The target was a helix-turn-helix transcriptional regulator from Bacteroidota, or possibly one domain of it. The site lay mainly on helices, with neighboring strand and loop residues, and the binder was a nanobody. Changes in binding were judged from computed structures of the complex, so neither the structures nor the outcomes were measured in a laboratory.

Target sequence: MKTNACSFNKNPHPSPSASLKAIADTIYVIGGKWRLQIIVAVSERPRRFNELQRLLTGISARVLSNELKELELIGFIVRRVDAQTTPVLINYTLADYSFSLHEVVQAMIRWGLSHQELVKHSKP

Starting nanobody: QVQLVESGGGLVQPGGSLRLSCAASGFTFSDSMMAWFRQAPGKEREGVSWLLSSGTPPTYVDSVKDRFTISRHNANNTVYLQMNMLKPEDTAIYYCAAREYATLFLSESNMDYWGQGTQVTVSS

A model of the two together, with the target as the first chain:
Amino acid sequence: MKTNACSFNKNPHPSPSASLKAIADTIYVIGGKWRLQIIVAVSERPRRFNELQRLLTGISARVLSNELKELELIGFIVRRVDAQTTPVLINYTLADYSFSLHEVVQAMIRWGLSHQELVKHSKP
Amino acid sequence: QVQLVESGGGLVQPGGSLRLSCAASGFTFSDSMMAWFRQAPGKEREGVSWLLSSGTPPTYVDSVKDRFTISRHNANNTVYLQMNMLKPEDTAIYYCAAREYATLFLSESNMDYWGQGTQVTVSS
């Protein structure tokens, strides 16, 4: 019996520890109650602060302001000032980097819809 | 006045190639997401490919992946679609479309400006 065959890697996927770190890093960046919801709302069209607050039922102005600042710092959204309007118009738009989330958001939506259907059939 | 003008359509045999062009004016091209849509006879208009304002990464619907290449040339305000290995199923009117800010979702309702379309016919 030869000992030389014992090192064959049968699993080409990331190790469990590498996968855990990747998920933790992802959650650190886009996790939480509001962050992805803000990104999706801004993705549809430019949004003013008050529009976002109305869309995100239950968010306080303080929390929304903090989330928008963090999202801008990370590079997911852009705060745009149109100084030519009276009063000055401030909109939030999606930054190009946020498109890197396209497949992630689509997968979350697909899973969420499937889960909702499963829950309906399990508990009418 | 915003204009998107497609050109380069025509009749081609299966396996052939065409290069579509879309000349843009009347908006800030270099800040815009550019897209190609197509509408086959009797079908709804569908997204084919798009580019962010940064120019990378390009995105393609699965049915054209590895056959079509989208590119942009900001100095000429032009977006291109190189279509190789054309199939009869690619027969459609091809439309250029533009949107001023990035989005996570390619949708007819999310585009700000549209061209008139150019016919591509793939037939032996």

Numbering runs sequentially along each chain and follows no antibody scheme. In the starting model, the nanobody's CDR2 loop met target D96 and F99, while CDR3 reached from target P46 and T93, past S43, to V105 and I109. Each trial was made on the best design so far, called the baseline, and its mutations were kept only if they improved on it.

Trial 1 made the mutation Y101N in CDR3, replacing a tyrosine that lay against target P46, R80 and T93. The variant was a poorer predicted binder. It could not be placed reliably on the target, so its contacts were unknown, but the small amide of asparagine probably could not cover the surface that the ring had covered.

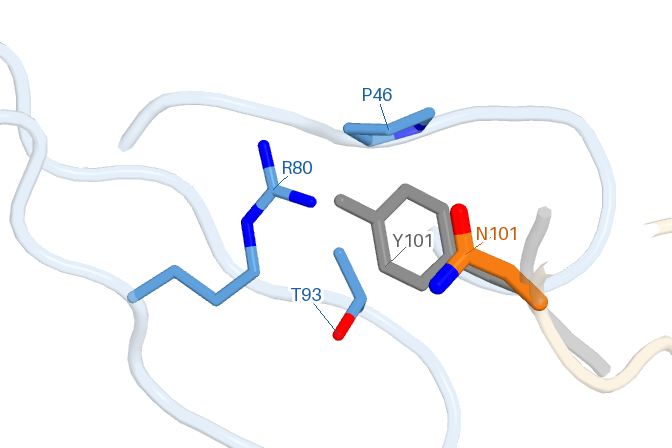
Binder mutation Y101N is shown with the old side chain in gray, the new one in orange, and target P46, R80 and T93 in blue. These views use one predicted model apiece and draw its polar contacts as dashes; the description keeps to bonds found in a majority of the models.

Trial 2 tested F105V, at a CDR3 phenylalanine that rested on target V105, Q106 and I109. The predicted effect was negative, and no dependable model of the complex emerged. Valine is also hydrophobic, but it may have been too short to reach this helical surface.

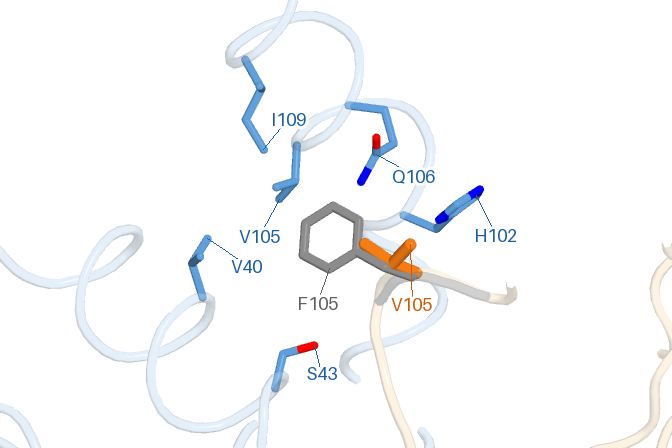
Binder mutation F105V appears among target V40, S43, V105, Q106 and I109.

Trial 3 combined S54N and P58Y in CDR2 with A102L in CDR3. Binder S54 made a backbone hydrogen bond to target D96, P58 had no consistent contact, and A102 only grazed target S43, L94, A95 and D96. The combination was computed to be favorable and became the baseline. N54 now packed against target D96 and hydrogen-bonded to it, Y58 lay on target F99 and H102, and L102 met target L94, D96 and F99. Binder L104 and F105 gained contacts as well. The larger side chains probably filled unused space, although no single mutation could be given the credit.

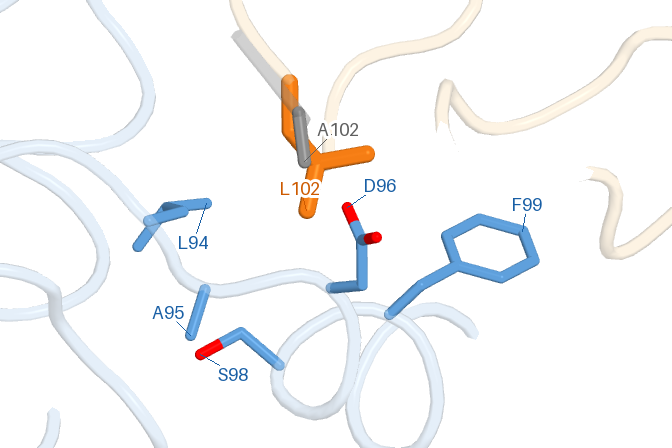
Binder mutation A102L is shown beside target L94, A95, D96 and F99.

Trial 4 introduced L52Q, N54T and F105E. In the baseline, binder L52 touched target D96 and F99, N54 engaged target D96, and F105 now sat against target V40, S43 and I109. This was a far poorer predicted binder, with no trustworthy placement on the target. A carboxylate on a largely nonpolar patch was a plausible cause, but the two CDR2 mutations may have contributed.

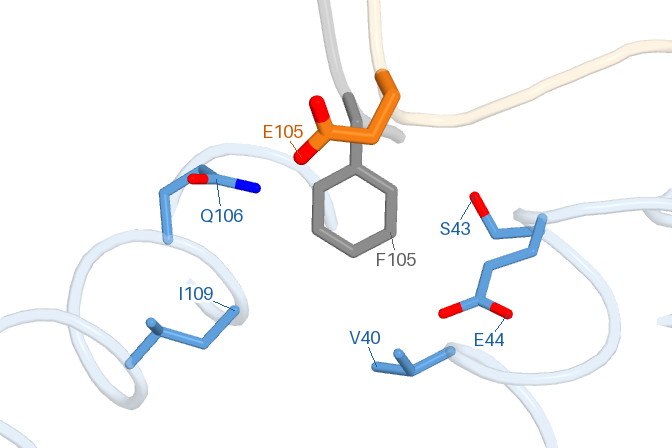
Binder mutation F105E is drawn with target V40, S43, E44 and I109.

In trial 5, F105M exchanged the ring on target V40, S43 and I109 for a flexible, sulfur-containing chain. The mutation was computed to be unfavorable. Methionine only brushed those residues and target Q106, which suggested that hydrophobicity alone could not replace the broad, rigid face of phenylalanine.

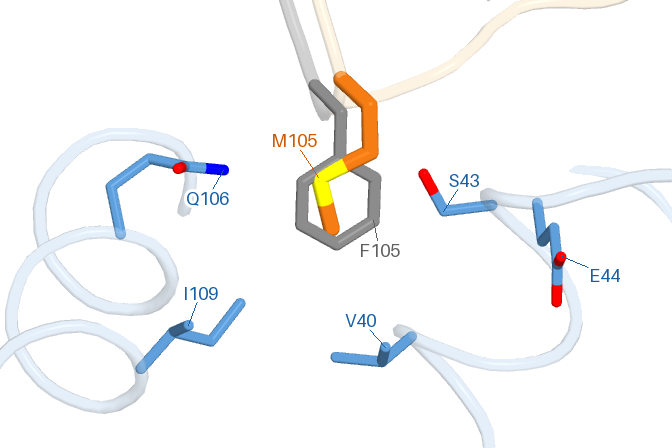
Target V40, S43, Q106 and I109 are shown around binder mutation F105M.

Trial 6 replaced the same phenylalanine, still on target V40, S43 and I109, through F105R. The predicted effect was strongly negative, and the bound arrangement was left uncertain. Although the acidic target E44 lay nearby, it apparently offered too little to repay the cost of putting a charge against valine and isoleucine.

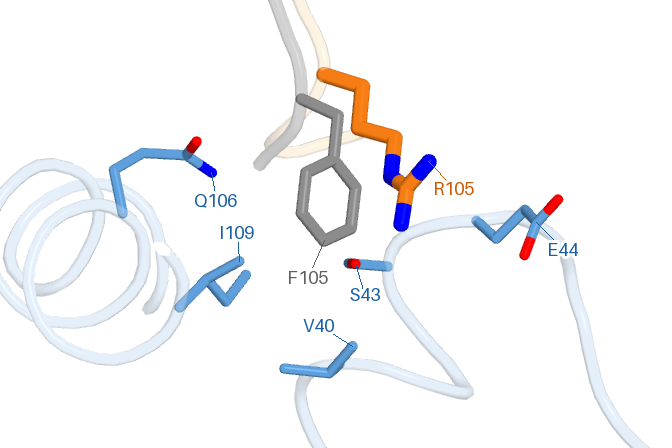
Binder mutation F105R appears with target V40, S43, E44 and I109.

Trial 7 changed CDR3 with Y101W, L104S and F105L. Binder Y101 contacted target P46 and T93, and F105 contacted target V40, S43 and I109. Binder L104 nestled among target S43, L94, S98, F99, H102 and V105, with backbone hydrogen bonds to S43, H102 and Q106. Together the mutations were computed to be highly unfavorable. No reliable complex was obtained. Trading a well-enclosed leucine for a small polar serine may have left a cavity, but its share of the loss could not be separated from the others.

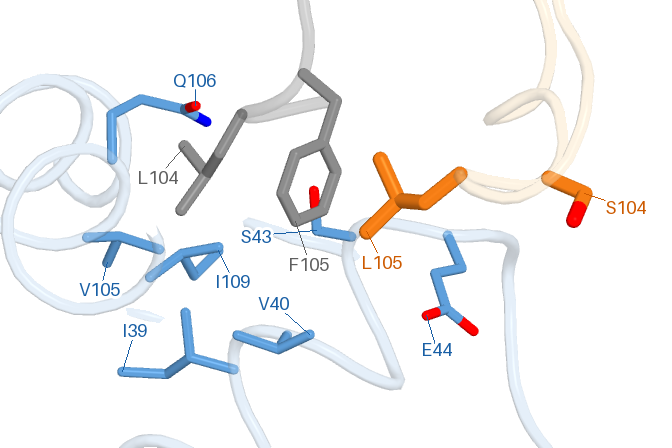
Binder mutations L104S and F105L, laid onto the baseline's pose, are shown near target I39, V40, S43, V105 and I109.

Trial 8 tested M33L in CDR1, where methionine had no persistent contact with the target. The variant was a better predicted binder, and L33 was carried forward. The leucine made only glancing contact with target F99, while binder N54 gained a backbone hydrogen bond to target D96 and binder L102 gained packing against target A95. The benefit may therefore have been indirect, arising from how the neighboring loops settled.

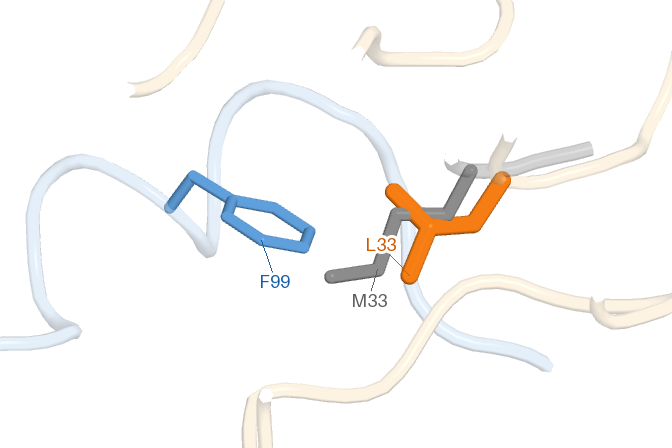
Binder mutation M33L is shown with target F99.

Trial 9 made T56I in CDR2, at another residue without a lasting target contact. Here the predicted effect was negative. Isoleucine found no regular partner either, so the contacts did not explain the result.

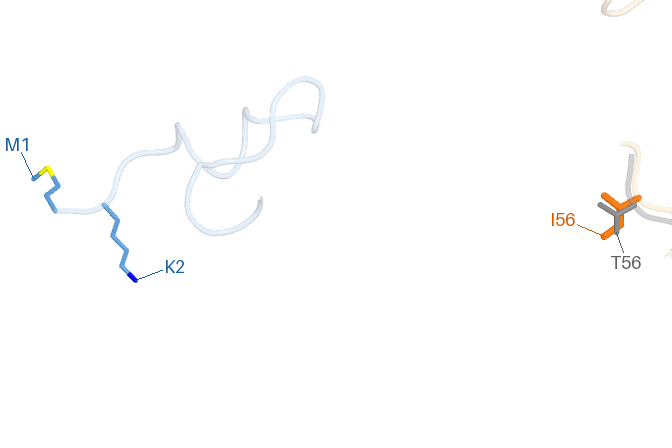
Binder mutation T56I is drawn with target M1 and K2.

In trial 10, Y58Q replaced a tyrosine that lay against target F99 and H102 and hydrogen-bonded to the histidine. The result was a much poorer predicted binder. Glutamine retained only the contact with target F99. Elsewhere, binder L52 lost target F99, binder S53 lost its backbone hydrogen bond to target D96, and binder L102 lost target A95, although binder N54 and F105 gained contacts. The aromatic ring probably helped to seat CDR2 in a way that a flexible amide could not.

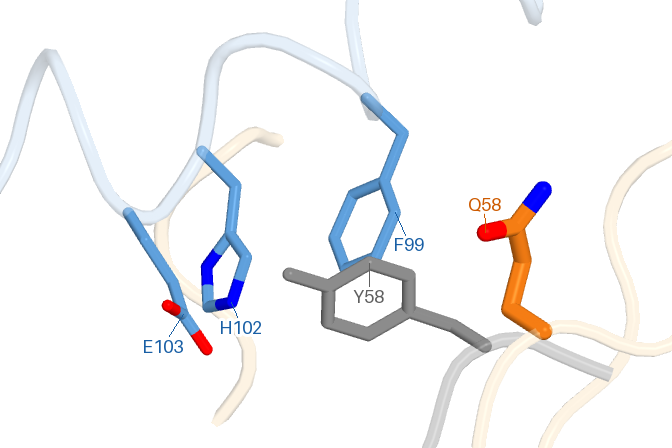
Binder mutation Y58Q appears beside target F99, H102 and E103.

Trial 11 tested L102I, at the CDR3 leucine that touched target L94, A95, D96 and F99. The exchange was computed to be unfavorable. Isoleucine kept target L94 and D96 but lost A95 and F99. Because the two side chains are isomers, the likely cause was shape: isoleucine branches next to the backbone, whereas leucine carries its bulk farther out.

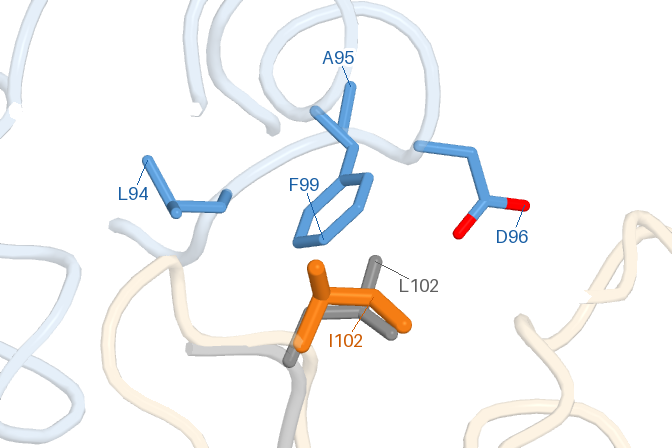
Target L94, A95, D96 and F99 are shown around binder mutation L102I.

Trial 12 introduced L52F where the CDR2 leucine met target D96 and F99. The predicted effect was strongly negative, and the nanobody had no well-defined position on the target. An aromatic ring might in principle stack with target F99, but there was probably too little room for one here.

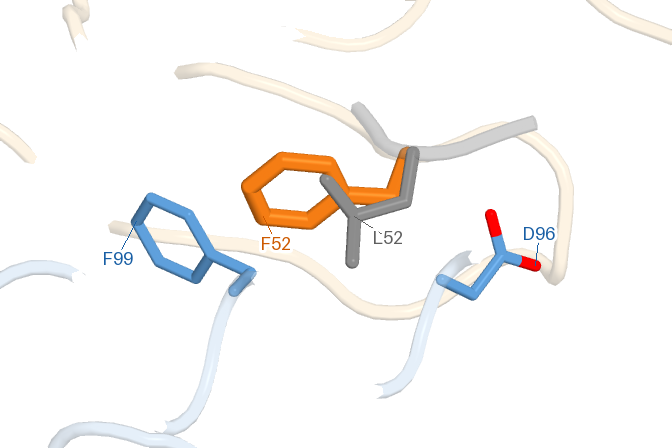
Binder mutation L52F is shown with target D96 and F99.

Trial 13 made Y101R, replacing the ring that lay on target P46, R80 and T93. This variant was a far poorer predicted binder and gave no dependable complex. Like asparagine, arginine lacked an aromatic ring to set against the proline, and its positive charge may also have been repelled by target R80.

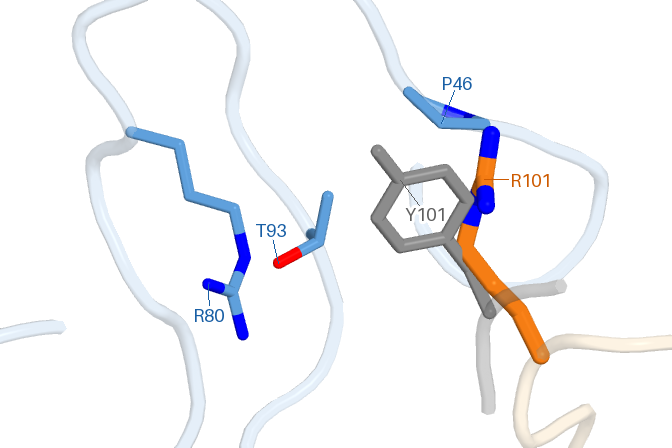
Binder mutation Y101R is drawn with target P46, R80 and T93.

Trial 14 combined R99H, T103Y and L104Y in CDR3. Binder R99 hydrogen-bonded to the backbone of target S43 and E44, and T103 to both the backbone and side chain of target S43. Binder L104 sat among target S43, L94, F99, H102 and V105. The set was computed to be very unfavorable. H99 made no consistent contact, Y103 leaned on target E44 without the former hydrogen bonds, and binder F105 lost target S43. Y104 kept the leucine's packing partners, added target I39 and S98, and hydrogen-bonded to the S98 backbone. The lost polar network may have outweighed this extra packing, although none of the mutations was tested alone.

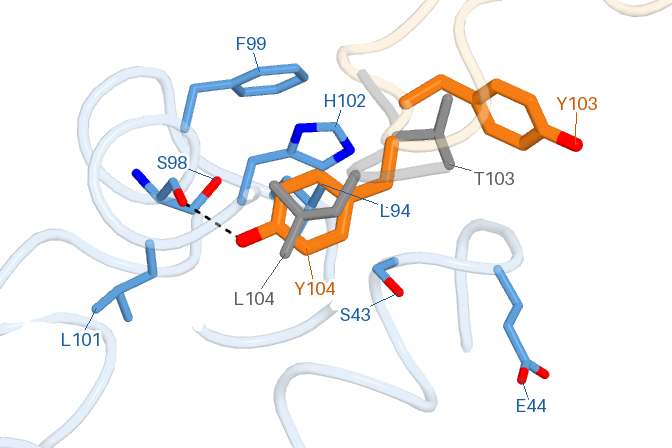
Binder mutations L104Y and T103Y appear among target S43, E44, L94, S98, F99 and H102.

Trial 15 tested L52G, removing the side chain that contacted target D96 and F99. The predicted effect was positive, and the variant became the baseline. Glycine only skimmed target D96. Binder Y58 gave up its contacts with target H102 and formed a hydrogen bond to target D96, while binder L102 lost target F99. Taken with L52F, this suggested that position 52 was crowded, and that clearing it let the tyrosine reach the aspartate.

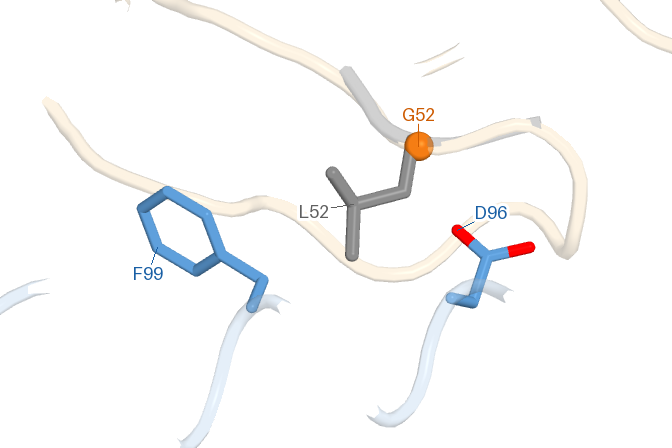
Binder mutation L52G is shown with target D96 and F99.

Trial 16 brought together D31Y, T103I and F105V. In this baseline, D31 of CDR1 formed a salt bridge with target R80, T103 hydrogen-bonded to target S43, and F105 rested on target V40, S43 and I109. The variant was a much poorer predicted binder, and its contacts could not be assigned. F105V had already been unfavorable alone in the starting design, and removing a charge and the threonine hydroxyl probably added to the cost.

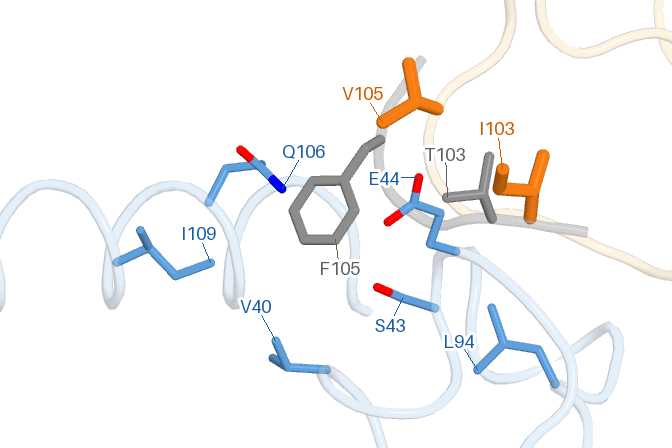
Binder mutations T103I and F105V are drawn with target V40, S43, E44 and I109.

Trial 17 combined D31Y, L102F and T103D. Binder D31 paired with target R80, L102 lay against target L94, A95 and D96, and T103 bonded to target S43. These mutations were computed to be strongly unfavorable, with no reliable bound structure. Tyrosine could not keep the salt bridge, phenylalanine may have been too bulky, and a charged aspartate could not donate a hydrogen bond as threonine did. Any of these could have contributed.

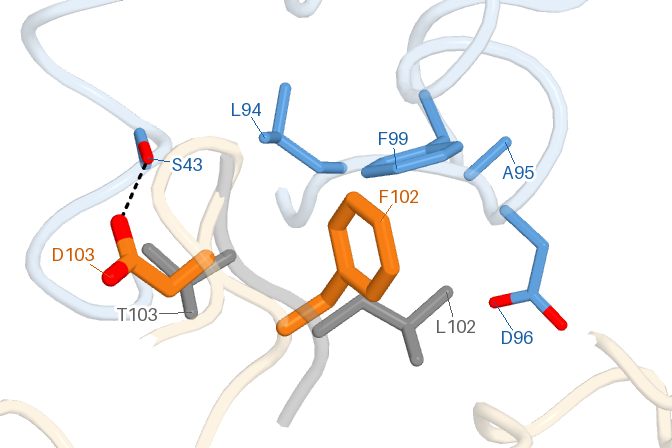
Binder mutations L102F and T103D appear with target S43, L94, A95, D96 and F99.

The best design overall was the one from trial 15, which carried M33L, L52G, S54N, P58Y and A102L. It was a far better predicted binder than the starting nanobody, and its interface was modelled with confidence.

Final nanobody: QVQLVESGGGLVQPGGSLRLSCAASGFTFSDSLMAWFRQAPGKEREGVSWLGSNGTPYTYVDSVKDRFTISRHNANNTVYLQMNMLKPEDTAIYYCAAREYLTLFLSESNMDYWGQGTQVTVSS

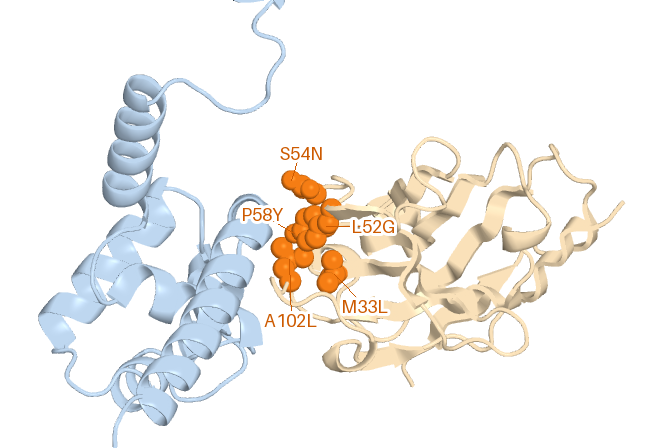
The whole final complex is shown with the target in pale blue, the binder in pale orange, and the side chains that differ from the start as orange spheres.

Against this target, the predictions favored a CDR3 with closely fitted hydrophobic side chains: Y101 on target P46 and T93, L102 on target L94, A95 and D96, and F105 on target V40, S43 and I109. Binder L104 lay among target L94, F99 and V105, and binder L106 touched target F99. Polar support came from binder R99 and T103 at target S43 and E44, and from binder D31 at target R80, although these three, like L104, were changed only in combinations.

In CDR2, the predictions favored hydrogen bonds from S53, N54 and Y58 to target D96, with the tyrosine ring against target F99. Glycine was preferred at binder position 52, threonine over isoleucine at 56, and leucine over methionine at 33 in CDR1. The changes to avoid, as computed, were added bulk at 52, branching next to the backbone at 102, a charge at 101 or 105, and loss of the aromatic ring at 58, 101 or 105.